# Editing a minibinder against an Arthrobacter DUF1326 protein

The target is a DUF1326 domain-containing protein from an unclassified Arthrobacter, possibly just one domain of it.

Target sequence: MPADNDRCNAALAFHVRRGEINGVDVGGLNVCVVADTPAVMGEGGWKVGVLMDAAASPEQAEALGKVFGGQLGGPMEGLGPLIGEMLGMESREFTYADEGRGHSVRIGGAVDMAVEDFVSPLDTTGAGVKVSGAGFPADTLAAGRAITSTVDAFGMAWDNAGKNSFSAPFAWSA

Starting binder, 70 residues: RFSIDYYFFVPYPITPNDIEVEVPPRADGVEIERARLRWNDDGTATITVDYRDDGRSRRIVRTYRPAPRR

A model of the two together, with the target as the first chain:
Amino acid sequence: MPADNDRCNAALAFHVRRGEINGVDVGGLNVCVVADTPAVMGEGGWKVGVLMDAAASPEQAEALGKVFGGQLGGPMEGLGPLIGEMLGMESREFTYADEGRGHSVRIGGAVDMAVEDFVSPLDTTGAGVKVSGAGFPADTLAAGRAITSTVDAFGMAWDNAGKNSFSAPFAWSA
Amino acid sequence: RFSIDYYFFVPYPITPNDIEVEVPPRADGVEIERARLRWNDDGTATITVDYRDDGRSRRIVRTYRPAPRR
Repeated sequence: MPADNDRCNAALAFHVRRGEINGVDVGGLNVCVVADTPAVMGEGGWKVGVLMDAAASPEQAEALGKVFGGQLGGPMEGLGPLIGEMLGMESREFTYADEGRGHSVRIGGAVDMAVEDFVSPLDTTGAGVKVSGAGFPADTLAAGRAITSTVDAFGMAWDNAGKNSFSAPFAWSA
Repeated sequence: RFSIDYYFFVPYPITPNDIEVEVPPRADGVEIERARLRWNDDGTATITVDYRDDGRSRRIVRTYRPAPRR
């Protein structure tokens, strides 16, 4: 699976630090999008599943579902044409941690993902290594590596430990 | 309408395993000419930075090792 260059397997974990959707406060909640895509992602036909934080109230889950379903504009609306199959949405317990350059999420029975951002070789203060022009979910991302990266959800399973990772704080609005 | 701040991380499955990246300069008088990052097949990654330090061209190469698996 990790050596298969014909498909790409991605897990995109989102942690809402602060957020409001049509008046509904969603701060502290998490969403994870898991996707199986062609090697050339722009060809579309993506198989996508959404894992929703079980800590969300029904109102919060509905609001987050609209954003991540692309119904309220924003970057997820732009991904809509690429999705060939929506595999579903499931509520699961999330454990999120952010410790400097380390970022992790565990989603009960479905995802175990921990990444570490690279430190620039020219800087002893912890400055990162950045990629600009990414476009989604934001323009500038910190590059790193996956320490763990297992997915078993929606009939999809993979292990991307040792592969690339990208992380960033960012803001979406519409 | 909505407004959300997010914190996000993912392994990018399609990213070429050899890309141009940006690093901040270390100090005044240091200018970054080019930085490239490669994720290697053995689970390591190598960054190569070409820079000028007070007009002299220099290069640093660093290989990042993966953390041990638990």

The site centres on two target strands, roughly Ala11–Glu20 and Asn164–Ala174, with the binder's first strand hydrogen-bonded between them. The rest of the binder covers the target's Phe118–Leu122 loop and nearby Val129. All structures and binding effects here are predicted by computer; none was measured in a lab.

## 1. V23L/L37Y

The modelled interaction gets much weaker. In the binder's loop, Leu23 keeps valine's contacts with target Ser120 and Val129 and adds Pro121. On strand 3, Tyr37 meets target Phe118 just as leucine did. Both side chains are larger, so crowding is possible, but the contacts don't explain the drop.

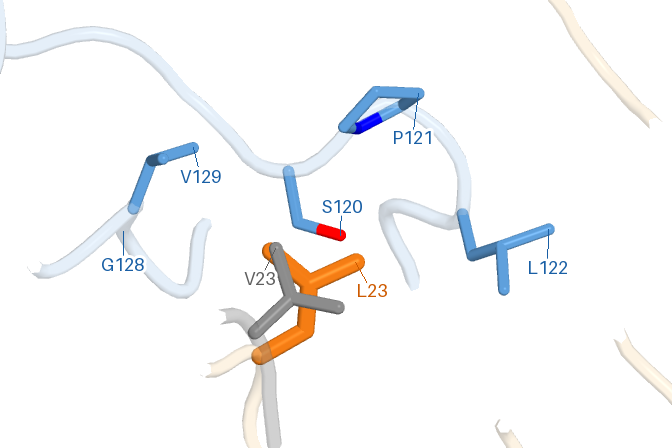
V23L near target Ser120, Pro121 and Val129, with the old side chain gray, the new one orange and target residues blue. The close-ups each come from a single predicted structure, whose polar contacts are dashed; the description keeps to bonds found in a majority of the models.

## 2. D5N/F9E

The modelled interaction is essentially unchanged, and the starting binder stays. Binder Asn5 loses aspartate's salt bridge to target Arg18. Glu9 gives up phenylalanine's extensive packing against target Ala13, His103, Val105, Met113 and Val115. Both first-strand positions also lose backbone hydrogen bonds, so the tie is hard to explain.

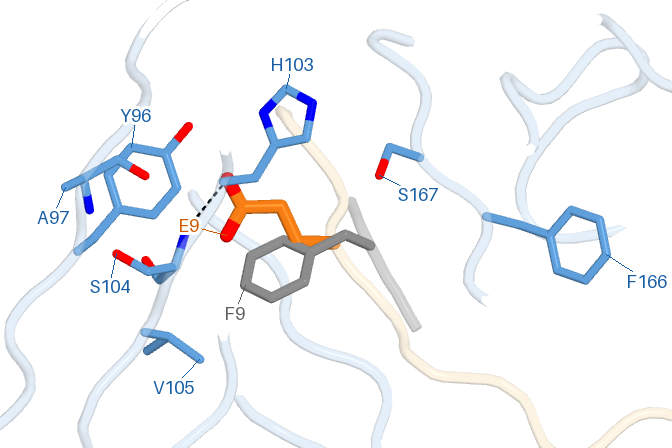
F9E with target His103, Val105 and Ser167.

## 3. F8T/V10K/E22N/Y64L

These edits weaken the modelled interaction. Binder Thr8 still touches target Phe14, Pro137 and Phe170 but loses Leu12, while Lys10 reaches the backbone of target Phe136. Asn22 preserves glutamate's hydrogen bonds, whereas Leu64 cannot make tyrosine's bond to target Val119. Putting a small polar residue in the greasy pocket at position 8 is one plausible cost.

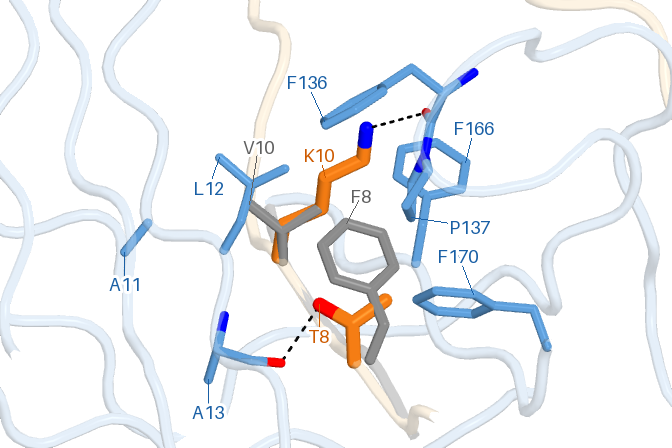
F8T/V10K with target Leu12, Phe136, Pro137 and Phe170.

## 4. F8V/F9D/V10L/A67Y

The modelled interaction comes out weaker. Binder Val8 retains only target Leu12, Asp9 and Leu10 merely graze the surface, and all three lose their backbone pairing. Near the binder's tail, Tyr67 adds a hydrogen bond to target Glu116, apparently too little to offset the loosened strand.

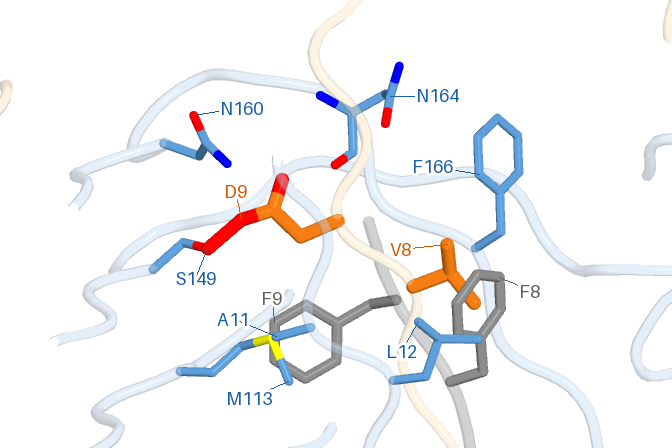
F9D/F8V near target Leu12, Met113 and Phe166, with the old binder laid onto the new pose.

## 5. F8V/F9V/Y12R/I19L

This design has a weaker modelled interaction. The binder's valines touch only target Leu12 and Met113, respectively, and lose their backbone bonds. Arg12 gives up tyrosine's packing on target Phe166, while Leu19 gains contact there. Valine generally suits strands, but here it probably fills too little of the space the rings leave.

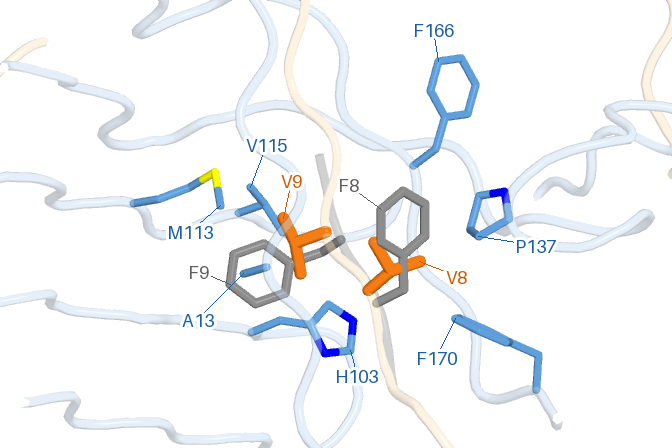
F9V/F8V with target His103, Met113, Pro137 and Phe170.

## 6. Y6I/Y7K/P66Q/A67R

The modelled interaction holds level, so the starting binder remains the best design so far. Binder Ile6 keeps target Phe14, Phe170 and Trp172. Lys7 trades tyrosine's hydrogen bond to target His103 for a salt bridge with Asp98. In the tail, Gln66 makes only glancing contact and Arg67 still meets target Ile147. Neither tyrosine appears indispensable.

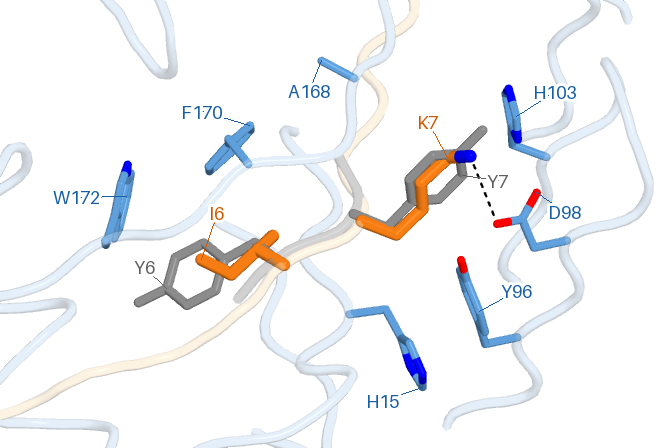
Y7K/Y6I with target Asp98, His103, Phe170 and Trp172.

## 7. D5Y/Y7D/V10N/P11T

The modelled interaction gets stronger, and all four edits are carried forward. Binder Tyr5 swaps the salt bridge with target Arg18 for packing against Arg17, Arg18 and Ala171. Asp7 forms a salt bridge with target Arg17, despite the like-charged Asp98 nearby. Asn10 adds a hydrogen bond to the backbone of target Phe166.

Unlike proline, binder Thr11 has a backbone NH to donate. It pairs with target Ala11 and also bonds to Ser149. Longer strand pairing plausibly helps, though no edit is tested alone.

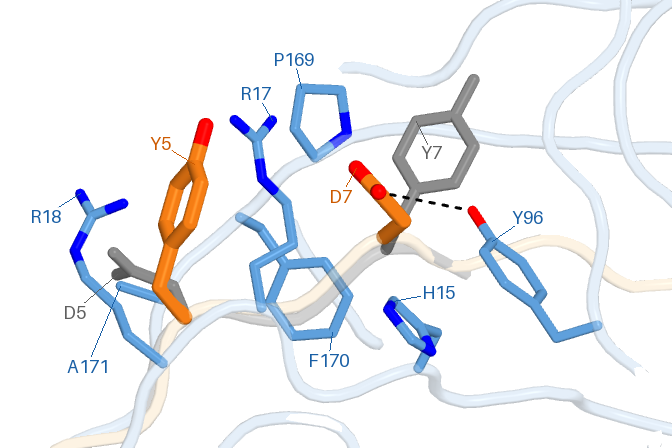
Y7D/D5Y with target Arg17, Arg18, Tyr96 and Ala171.

## 8. S3R/Y6L/T15N/I60L

The modelled interaction strengthens, making this the best design so far. Binder Arg3 adds packing on target Ser173. Leu6 fits against target Phe14, Val16, Phe170 and Trp172 and gains a backbone bond to Arg17. In the following loop, Asn15 hydrogen-bonds to target Asn164, where threonine had no lasting contact. Leu60 keeps isoleucine's partners. The added polar contacts may contribute, but the credit belongs to the set.

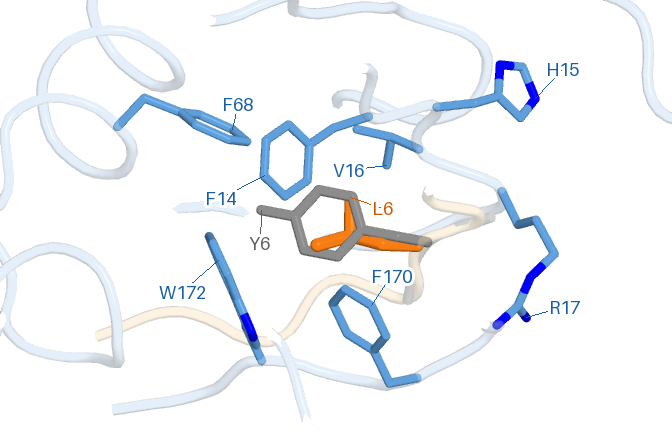
Y6L with target Phe14, Val16, Phe170 and Trp172.

## 9. F2L/I4K

The modelled interaction weakens sharply. Binder Leu2 retains only target Ile21 and Val67, losing Trp172 and the backbone bond to Ala174. Lys4 loses isoleucine's packing on target Val16 and Ile21 and its pairing with Trp172. A smaller side chain plus a charge in this hydrophobic patch probably loosens the strand's first residues.

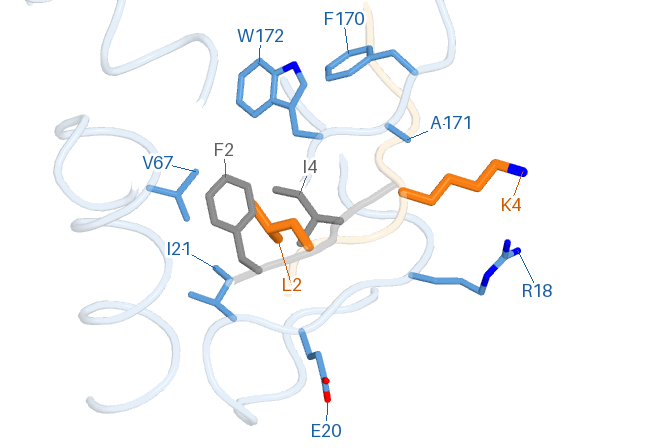
F2L/I4K with target Ile21, Val67 and Trp172.

## 10. P16D/D54N

The pair gives a stronger modelled interaction and joins the best design so far. Binder Asp16 only brushes target Asn164, which proline packed against, and position 54 has no stable contact either way. Binder Tyr12 shifts from target Ala10 and Met41 to Asn9, Asn160 and Lys163. The loop may settle better without proline, but direct contacts don't explain the gain.

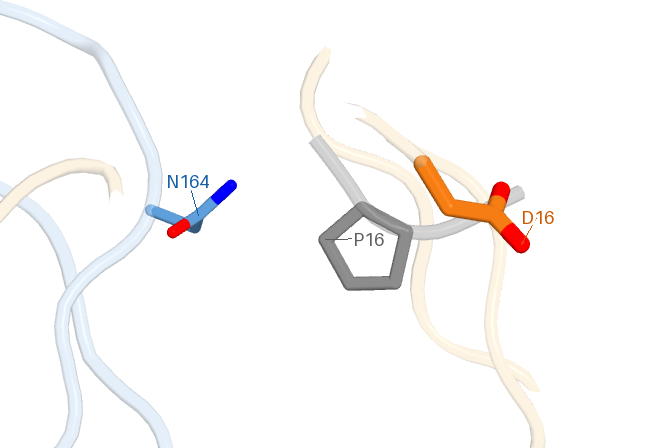
P16D beside target Asn164.

## 11. I4V/V49I

The modelled interaction stays about the same, and design 10 is kept. Binder Val4 preserves isoleucine's contacts with target Val16, Gly19 and Ile21, suggesting that either beta-branched residue fits. On strand 4, Ile49 adds target Pro121 to Leu122 without evident benefit.

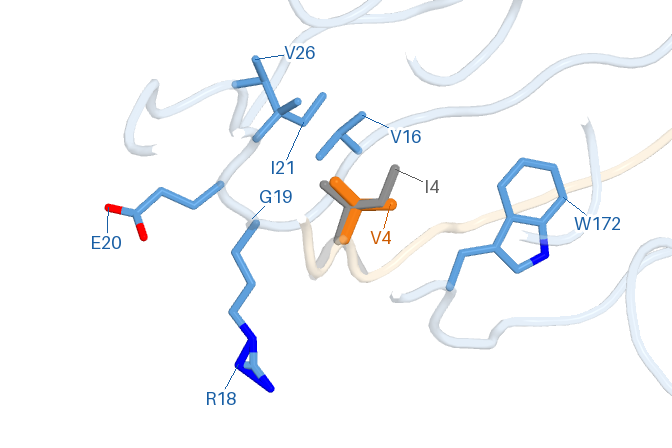
I4V with target Val16, Gly19, Ile21 and Trp172.

## 12. T11Y/E22L

Here the modelled interaction gets weaker. Binder Tyr11 moves onto target Leu12, Met41 and Phe166, giving up threonine's bonds to Ala11 and Ser149. The ring may be too large for threonine's niche. Leu22 keeps its backbone pairing with target Lys130 but has no polar group for Ser132, so either edit could matter.

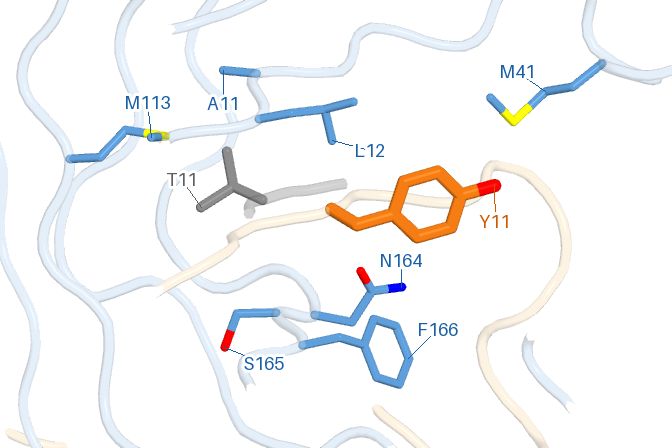
T11Y with target Ala11, Leu12, Met41 and Phe166.

## 13. I4L/Y51V

A weaker modelled interaction results. Binder Leu4 keeps target Gly19 and Ile21 but loses Val16, which both isoleucine and valine reach. On strand 4, Val51 loses tyrosine's contact with target Leu122. Branching at position 4 and reach at position 51 are both possible explanations.

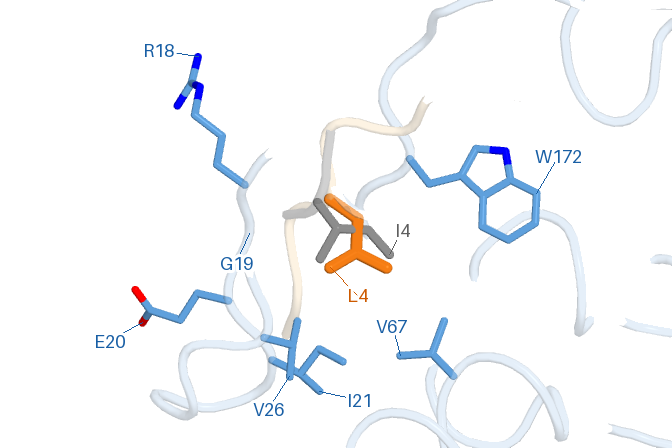
I4L with target Gly19, Ile21 and Trp172.

## 14. F9I/V23Y

The modelled interaction becomes far weaker. Binder Ile9 keeps its backbone pairing but no longer packs against target Ala13, Val105 or Ser167. Tyr23 hydrogen-bonds to target Ser120 and Pro121 while leaving Val129. Since F9E is tolerated in design 2 and design 1 also enlarges Val23, suspicion falls more on position 23, though neither edit is isolated.

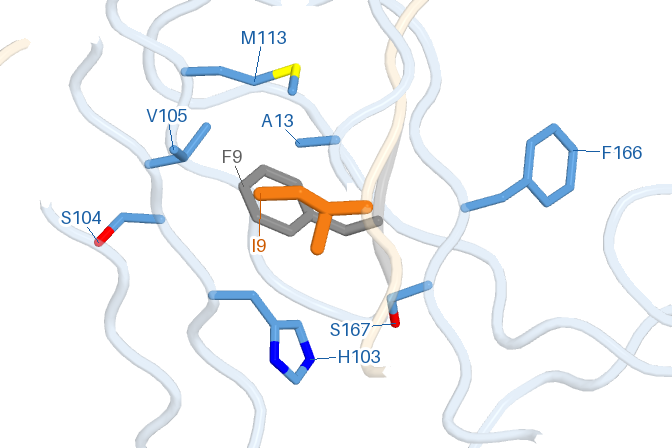
F9I with target Ala13, His103, Val105 and Met113.

## 15. F2L/R3F/P25D/A67Q

The modelled interaction weakens. Binder Leu2 keeps its backbone bond this time but loses target Ile21 and Val67, again covering less than phenylalanine. Phe3 makes the same contacts as arginine, Asp25 has no lasting partner, and Gln67 slips off target Ile147. Reduced packing at position 2 is a likely contributor.

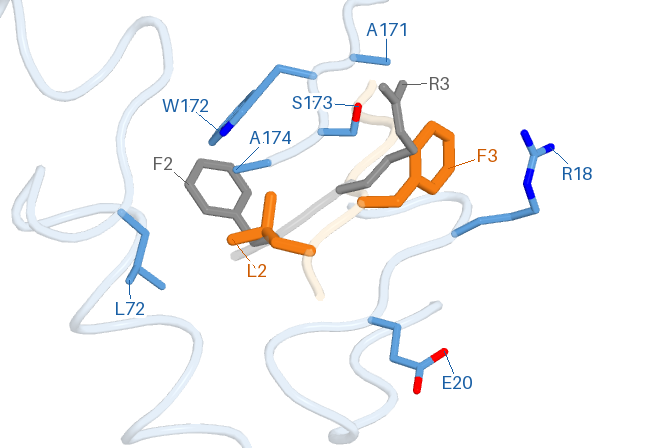
F2L/R3F with target Leu72, Trp172 and Ser173.

## 16. I47L/P68Q

There is no clear change in the modelled interaction. On the binder's fourth strand, Leu47 exchanges target Pro121 and Val129 for Ser120, while Gln68 in the tail only skims target Ile147. These positions seem to allow some variation, and neither edit is kept.

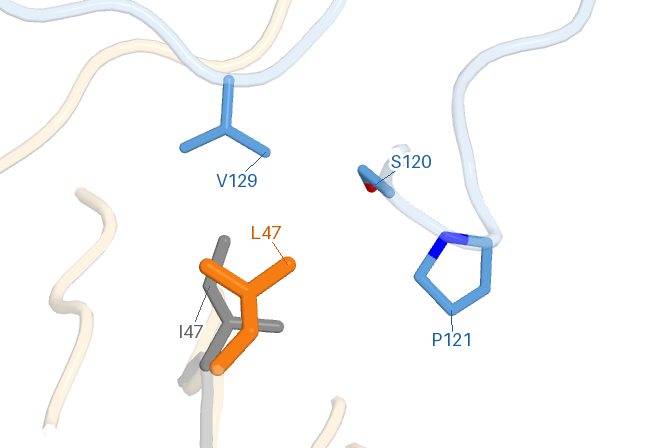
I47L with target Ser120, Pro121 and Val129.

## What this target wants from a binder

The best overall is design 10, which carries S3R/D5Y/Y6L/Y7D/V10N/P11T/T15N/P16D/D54N/I60L. Its modelled interaction is much stronger than the starting binder's, and its predicted interface is confident.

Final sequence: RFRIYLDFFNTYPINDNDIEVEVPPRADGVEIERARLRWNDDGTATITVDYRDNGRSRRLVRTYRPAPRR

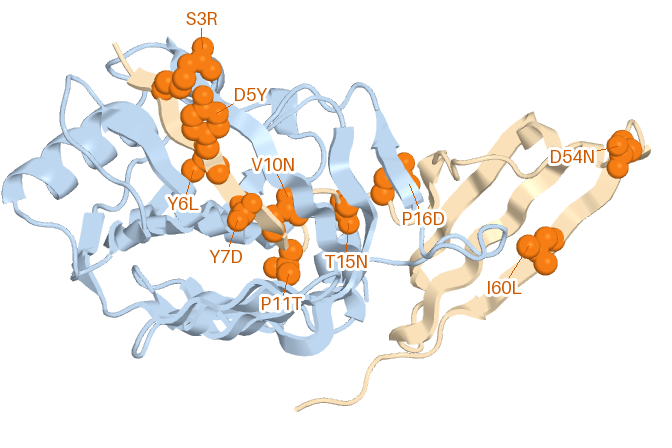
The final complex, with the target pale blue, the binder pale orange and side chains that differ from the start as orange spheres.

The predictions favor a first strand paired with both target strands through binder position 11. Its hydrophobic face does best with Phe2, isoleucine or valine at 4, an aliphatic residue such as Leu6, and Phe8, set against target Leu12, Phe14, Val16, Ile21, Phe170 and Trp172. Binder Phe9 packs extensively, although the glutamate result leaves its necessity uncertain.

The favored combination also places binder Tyr5 against the target's arginines, Asp7 by target Arg17, Asn10 by target Phe166 and a small, polar Thr11 by target Ser149. Around the target's Phe118–Leu122 loop, it retains binder Val23 and Tyr51, along with the untested Trp39.

In the binder, the predictions argue against shrinking Phe2 or Phe8, putting lysine or leucine at 4, and adding bulk at 11 or 23. Every design changes several residues at once, so these single-position preferences remain inferences.